Student: Which surface of the target does this nanobody cover? The target is an HTH domain-containing protein from Haliscomenobacter sp., and the sequence may be just one domain of it.
Target sequence: MKYQETLYRLNTLLDCLQQHKEVCIDELLASLQVPRTTLTRDIERLQSLGHEIEFCRKRRAYILIE
Starting nanobody: QVQLVESGGGLVQAGGSLRLSCAASGATDSLLSMTWFRQAPGKEREFVAAVNLGDGSTTYLPSVKGRFTISRDNAKNTVYLQMSSLKPEDTAVYYCGGMSLDSTRFYRLNKYWGQGTQVTVSS

Modelled complex:
């Protein structure tokens, strides 16, 4: 059950970044109801799978780079 | 599938107050969160405040904490930003954002934006 929640969340994050290219971290945290550390680990996992995701400090947003 | 319309902006003197509203319509039952952003001339868009529509938890940009309050009506169709102790640096176009789960694809987050409402704080 809990590992399915993680896979669901990872798919959700990846899909969101693929659709919008840039997503505010504060908006993601409000929507997903996970601690910031969980979101950071999720992004790191997506990066380890080969997705080019960067963080923009000025906009406080994750950005998917082609 | 969700439309967001901001209202309540205007011109106000420093130290004054203003309440912004963001009315959501359409498939609003799927909304997970609503967020206020702002963008001042020549600056990047900036997060202001967010509310989780499930548990009501809120977060704020540090520079507005204590001065601004995000809240929602009982039906959770309208989100408010009560702004107090306004300063000239709060001058910006304020945008309402929302995220929802797609009813046909359980893992898709849809993101919606309103058209913005201008807030101008004079000295």
């Amino acid at each position: 059950m809990k590992y399915q929640e993680t896979l669901y969340r990872l798919n959700t994050l990846l899909d969101c970044l693929q659709q919008h290219k840039e997503v505010c971290i504060d908006e993601l945290l409000a929507s997903l109801q996970v601690p910031r550390t969980t979101l950071t680990r999720d992004i790191e996992r997506l990066q380890s799978l080969g997705h080019e995701i960067e963080f923009c400090r000025k906009r406080r947003a994750y950005i998917l780079i082609e | 599938q969700v439309q967001l319309v901001e209202s309540g902006g205007g011109l106000v003197q420093a130290g004054g107050s203003l309440r912004l509203s963001c009315a959501a319509s359409g498939a609003t039952d799927s909304l997970l969160s609503m967020t206020w952003f702002r963008q001042a001339p020549g600056k990047e868009r900036e997060f202001v405040a967010a509310v989780n529509l499930g548990d009501g938890s809120t977060t704020y940009l540090p520079s507005v904490k204590g001065r601004f309050t995000i809240s929602r009506d009982n039906a959770k169709n309208t989100v408010y930003l009560q702004m107090s102790s306004l300063k000239p640096e709060d001058t910006a176009v304020y945008y309402c954002g929302g995220m929802s789960l797609d009813s046909t694809r359980f893992y898709r987050l849809n993101k919606y934006w309103g058209q913005g409402t201008q807030v101008t704080v004079s000295s």

Tutor: It covers a mostly helical face. One stretch runs along Tyr8, Asn11, Thr12, Asp15 and Gln19 of the target, and another takes in Glu27, Ala30 and Ser31. At the edges lie Cys24 in a strand and Gln33, Lys58 and Arg59 in loops. So the surface mixes small polar patches, acidic spots at Asp15 and Glu27, and a basic corner. The nanobody reaches it with all three CDRs and some framework residues, numbered here straight along the chain. Nobody has measured binding: every structure and every effect we discuss is the output of a structure prediction model.

Student: The first round makes one edit, M99R, in CDR3. How does it do?

Tutor: It ranks far lower, so the running best stays the starting design. Met99 of the binder sits against the target's Glu27 and Ser31. With Arg99 the model no longer settles on a docked arrangement. Arginine's charge could in principle suit Glu27, but the long, charged chain probably doesn't fit where a nonpolar one sat.

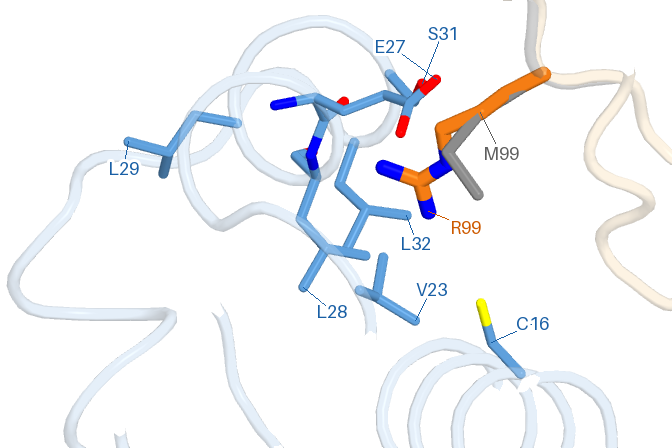
M99R laid onto the earlier design's pose, with the old side chain in gray, the new one in orange and target residues including Glu27 and Ser31 in blue. Dashes in these pictures mark polar contacts in a single prediction; only those that persist from model to model count as bonds in the text.

Student: Next is S33Y in CDR1, a small side chain exchanged for a large aromatic one.

Tutor: This edit also ranks far lower and is dropped. Ser33 touches the target's Ala30 and Ser31 and hydrogen-bonds to Ser31. Tyr33 leaves the model without a pose it trusts. Tyrosine has a hydroxyl too, so its bulk is the likelier problem.

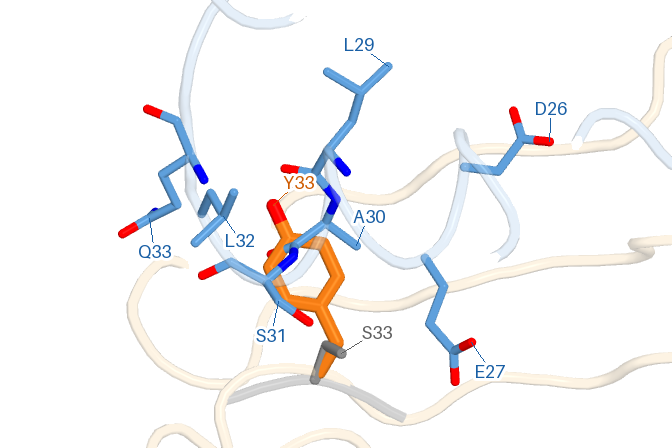
S33Y laid onto the earlier design's pose, near target residues Ala30 and Ser31.

Student: What about going smaller at the same place, with S33A?

Tutor: It is predicted to bind far more weakly, and the running best is unchanged. Alanine is small enough, but it cannot make the hydrogen bond that Ser33 makes to the target's Ser31. Losing that polar group is the plausible cause, since the docking again becomes uncertain.

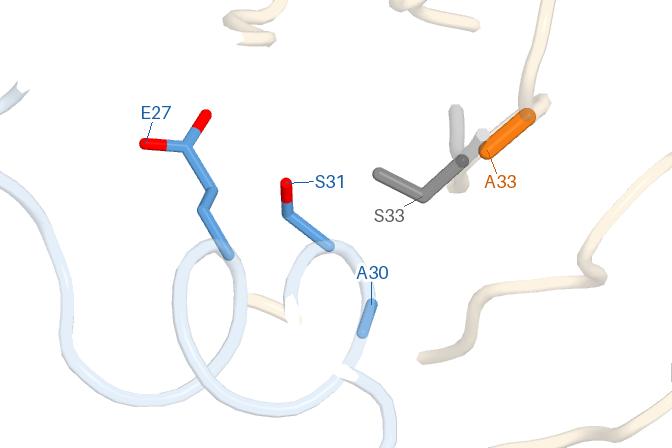
S33A beside target residues Glu27, Ala30 and Ser31.

Student: The following round makes two CDR3 edits together, G98D and Y107K.

Tutor: The pair ranks far lower, and neither edit is kept. Gly98 only grazes the target's Glu27, while Tyr107 lies across Tyr8, Asn11, Thr12 and Asp15, with its backbone hydrogen-bonded to Thr12. No dependable pose remains. An acid near Glu27 and the loss of a broad aromatic ring could each do harm, but this round cannot separate them.

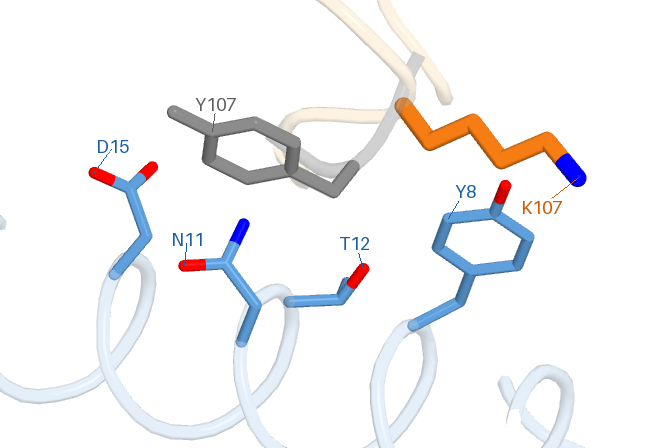
Y107K beside target residues Tyr8, Asn11, Thr12 and Asp15.

Student: Now T35D, at the end of CDR1.

Tutor: It ranks lower, though the drop is less severe, and the edit is not carried forward. Thr35 has only slight contact with the target's Glu27. Asp35 puts a second negative charge near that glutamate, and repulsion is the likely reason. Elsewhere, Ser33 loses its hydrogen bond to Ser31.

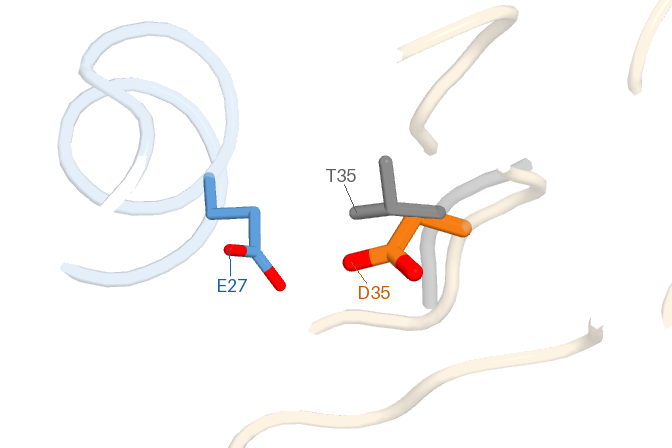
T35D beside target residue Glu27.

Student: And G97W in CDR3, from no side chain at all to the largest one?

Tutor: It ranks far lower, so the running best is still the starting design. Gly97 has no lasting contact with the target, yet Trp97 costs the model its confidence in the docking. Presumably there is no room here for so large a side chain.

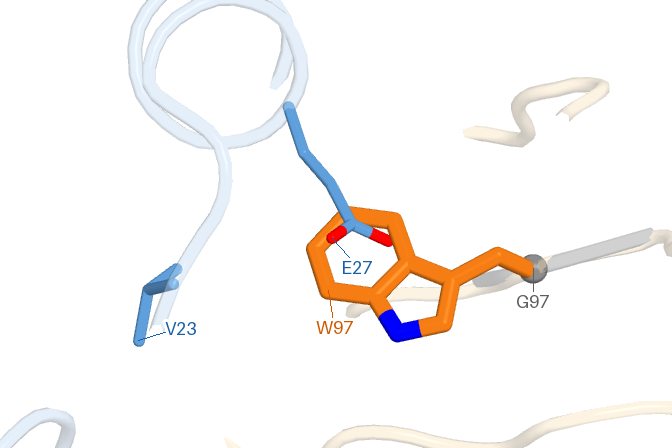
G97W laid onto the earlier design's pose, near target residues Val23 and Glu27.

Student: Then two edits arrive together: S57T in CDR2 and F106P in CDR3.

Tutor: This design ranks higher and becomes the running best, with both edits kept. The contacts don't explain it. Position 57 has no steady contact before or after. Phe106 gives up its packing on the target's Tyr8 and its backbone hydrogen bond there, and Tyr107 and Leu109 each lose a contact too. Proline stiffens a backbone, which might help the loop hold its shape, but the two edits were never tested apart.

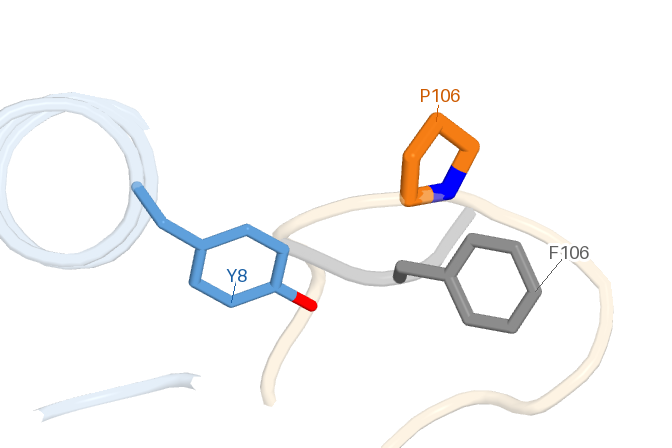
F106P beside target residue Tyr8.

Student: On that new background comes R108S, also in CDR3.

Tutor: It ranks about level, so the running best stays as it is. Arg108 pairs with the target's Asp15 and hydrogen-bonds to Gln19. Ser108 keeps only the Gln19 bond, but the binder's Arg105 now forms a salt bridge with Asp15. That replacement charge may be why so little changes.

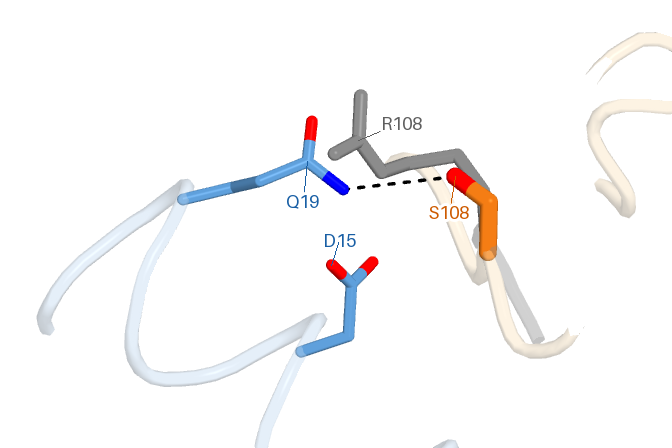
R108S beside target residues Asp15 and Gln19.

Student: How does L32I in CDR1 fare? The two side chains are the same size and differ only in shape.

Tutor: It ranks lower and is set aside. Leu32 lies against the target's Tyr3 and Ser31, whereas Ile32 keeps only Ser31. Losing the nonpolar contact with Tyr3 is a reasonable explanation, even though two backbone hydrogen bonds appear in CDR3.

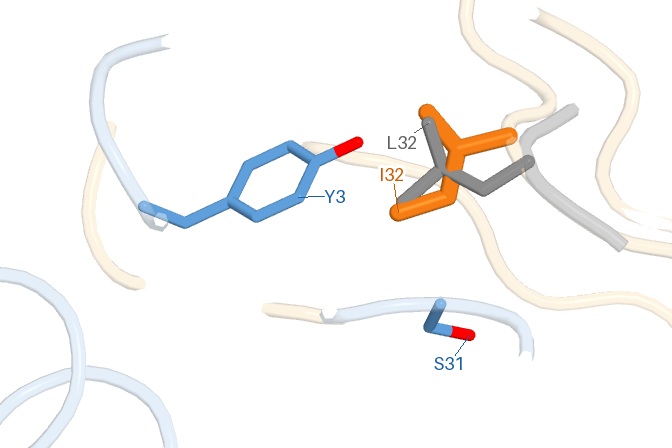
L32I beside target residues Tyr3 and Ser31.

Student: N110K adds a positive charge to CDR3. What happens?

Tutor: Essentially nothing: it ranks about the same, and Asn110 stays. Both side chains only skim the target's Gln19 and His20, so the position probably has little influence. Small gains and losses at neighboring residues seem to offset each other.

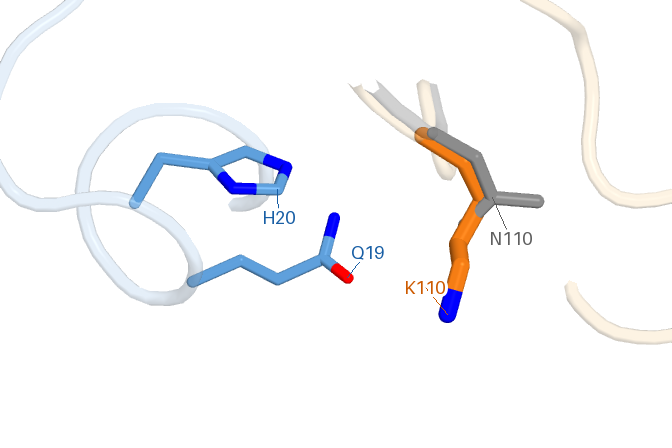
N110K beside target residues Gln19 and His20.

Student: Next, N52W in CDR2.

Tutor: It is predicted to bind far more weakly, and the running best holds. Asn52 hydrogen-bonds to the backbone of the target's Ala30 and to Gln33. Trp52 still lies against Gln33 but makes neither bond, and Ser33 loses its packing on Ser31. The added aromatic surface apparently doesn't make up for the lost polar contacts.

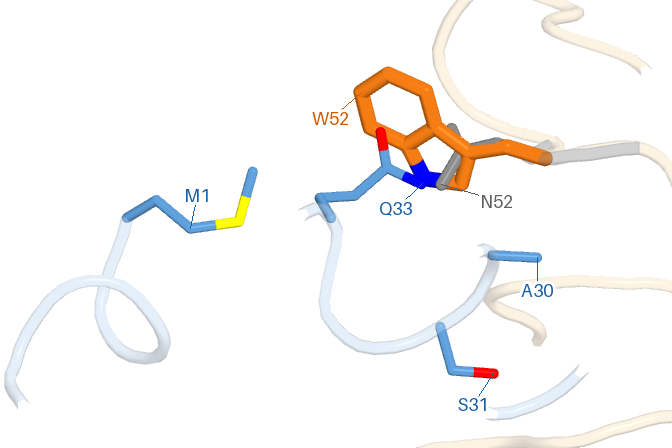
N52W beside target residues Met1, Ala30, Ser31 and Gln33.

Student: A50R is also in CDR2, and there are acids nearby on the target.

Tutor: Even so, it ranks far lower and is rejected. Ala50 lightly touches the target's Asp26 and Ala30. With Arg50 the model finds no docking it can stand behind. An opposite charge near Asp26 doesn't rescue it, so the size of the side chain is the likely trouble.

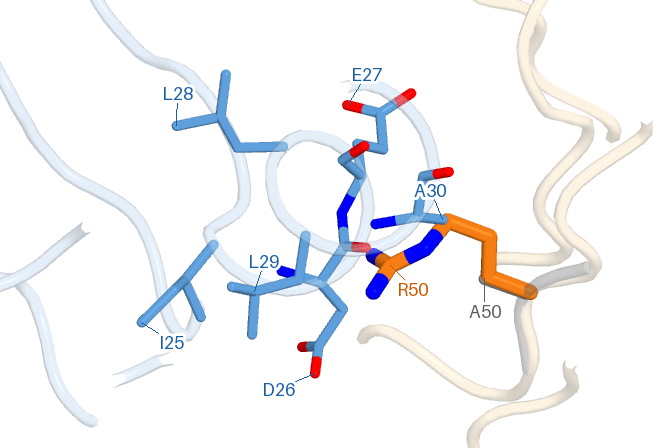
A50R laid onto the earlier design's pose, near target residues Asp26, Glu27 and Ala30.

Student: We return to Thr35 with T35E, one carbon longer than aspartate.

Tutor: It ranks far lower, and Thr35 is retained. Glu35 still packs against the target's Glu27, but it brings a like charge with it, and Ser33 again loses its hydrogen bond to Ser31. Repulsion between acids fits both edits tried here.

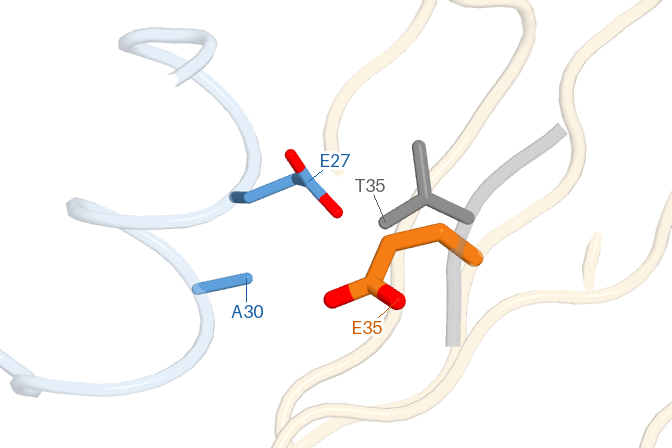
T35E beside target residues Glu27 and Ala30.

Student: D55N, in CDR2, removes a charge and barely changes the size.

Tutor: It ranks higher, so Asn55 joins the running best. The listed contact is the same before and after, a hydrogen bond to the target's Gln33. The contacts therefore don't account for the gain. The neutral side chain may simply suit a neutral partner better, but that is a guess.

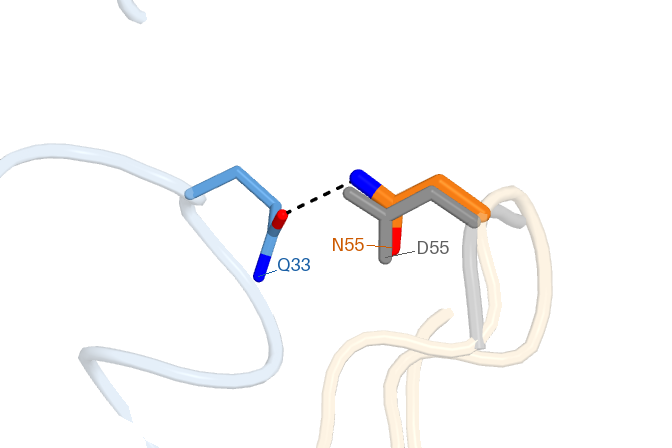
D55N beside target residue Gln33.

Student: L101E, in CDR3, goes the other way and adds a charge.

Tutor: This one ranks higher as well, and Glu101 is carried forward. Leu101 rests on the target's Lys2. Glu101 forms a salt bridge with Lys2, and also packs on and hydrogen-bonds to Tyr3, while Leu32 regains contact with Tyr3. Opposite charges meeting at Lys2 are the natural explanation.

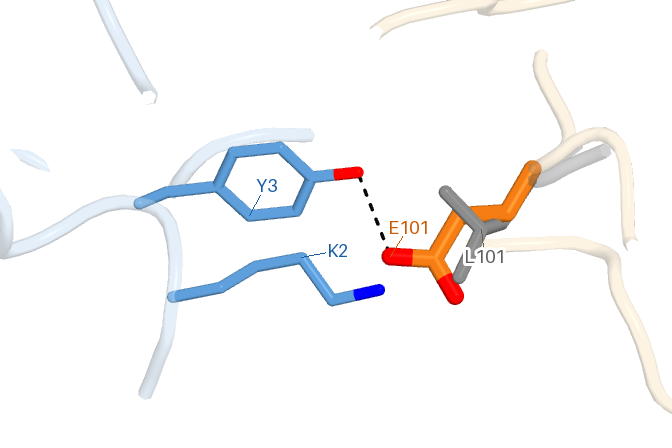
L101E beside target residues Lys2 and Tyr3.

Student: Gly97 comes up again with G97D.

Tutor: It ranks about the same, and glycine stays in the running best. Asp97 sits near the target's Glu27, a like charge, and Phe37 loses its packing on that residue, yet the prediction hardly moves. Set against G97W, this suggests that size matters more than charge at this position.

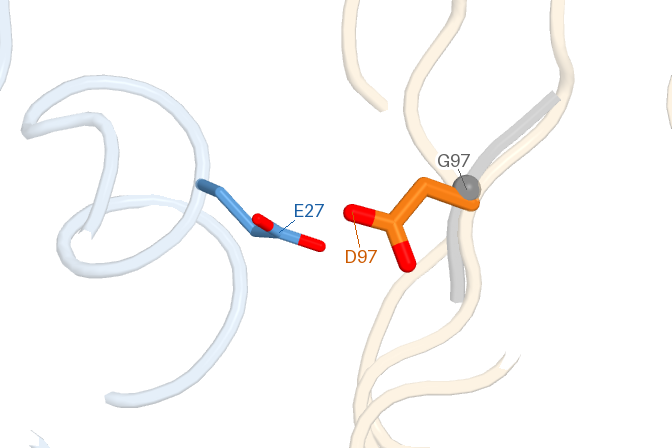
G97D beside target residue Glu27.

Student: And Arg108 again, this time R108N?

Tutor: It is predicted to bind more weakly, so Arg108 stays. Asn108 hydrogen-bonds to the target's Gln19 but gives up the salt bridge with Asp15. Unlike in the R108S round, no other residue is seen taking over that charge pairing, which may be the difference.

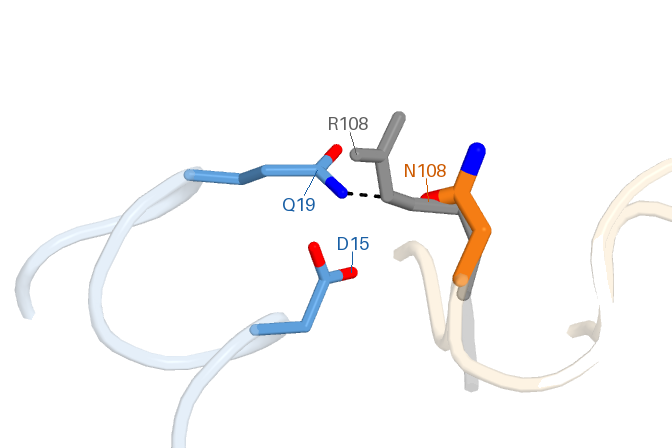
R108N beside target residues Asp15 and Gln19.

Student: L109I is another change of shape alone, in CDR3.

Tutor: It ranks about level and isn't adopted. Ile109 keeps both the packing on the target's Thr12 and the backbone hydrogen bond to His20. With those intact, a similar nonpolar side chain would be expected to serve about as well.

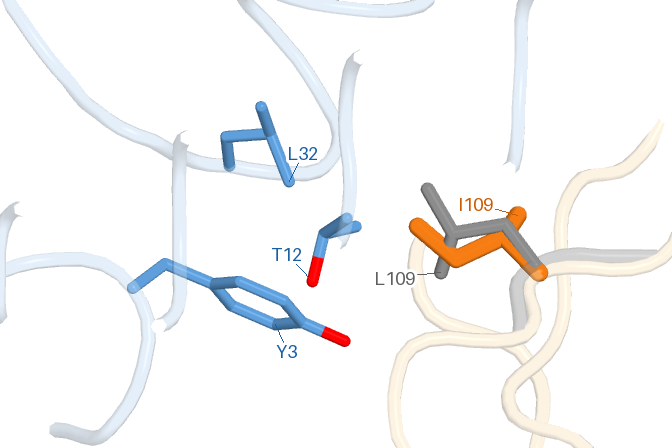
L109I beside target residues Tyr3, Thr12 and Leu32.

Student: One more at Ser33: S33W.

Tutor: It ranks far lower, and the running best stands. The contacts with the target's Ala30 and Ser31 give way to an uncertain docking, as with tyrosine. Bulk again looks like the likely cause.

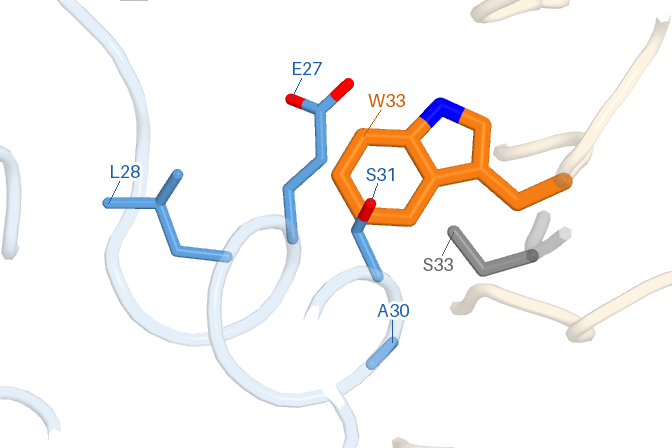
S33W beside target residues Glu27, Leu28, Ala30 and Ser31.

Student: So which design finishes on top?

Tutor: The one carrying S57T, F106P, D55N and L101E. It ranks far higher than the starting design, and the model is confident of its interface.
Final nanobody: QVQLVESGGGLVQAGGSLRLSCAASGATDSLLSMTWFRQAPGKEREFVAAVNLGNGTTTYLPSVKGRFTISRDNAKNTVYLQMSSLKPEDTAVYYCGGMSEDSTRPYRLNKYWGQGTQVTVSS

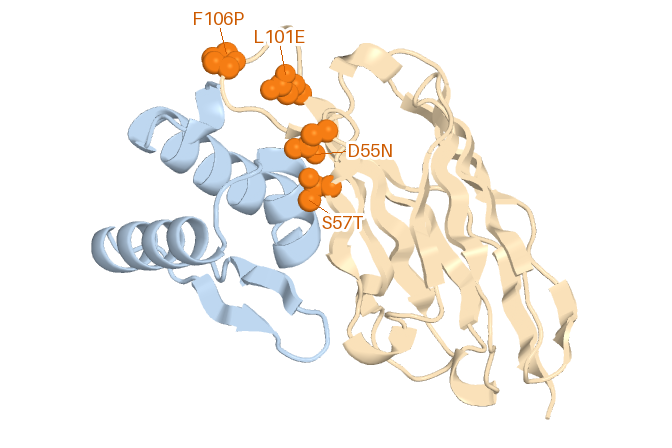
The whole final complex, with the target in pale blue, the binder in pale orange and the side chains that differ from the start as orange spheres.

Student: What does this target want from a binder, then?

Tutor: The predictions favor a close, polar fit around the target's Ala30, Ser31 and Gln33. Position 33 wants serine, small and able to hydrogen-bond, since alanine, tyrosine and tryptophan all fall far. Position 52 favors asparagine over tryptophan, and position 55 favors asparagine over aspartate. Position 50 is best kept small, at least compared with arginine.

Near the target's Glu27, keep acids away from position 35 and keep the nonpolar Met99 rather than arginine. Position 97 tolerates aspartate but not tryptophan.

At the target's Lys2 and Tyr3, an acid at position 101 and leucine at position 32 do best. Along the helix with Asp15, a positive charge looks useful, though not strictly at position 108: serine there held level, while asparagine fell. Positions 109 and 110 accept the mild changes tried.

Some doubt remains. S57T and F106P helped only as a pair, and G98D and Y107K failed only as a pair, so none of those four can be judged alone. The salt bridges from Glu44 to the target's Arg59 and from Lys111 to Glu27 are present at both the start and the finish, but no edit tested them. Keeping them is sensible, not proven.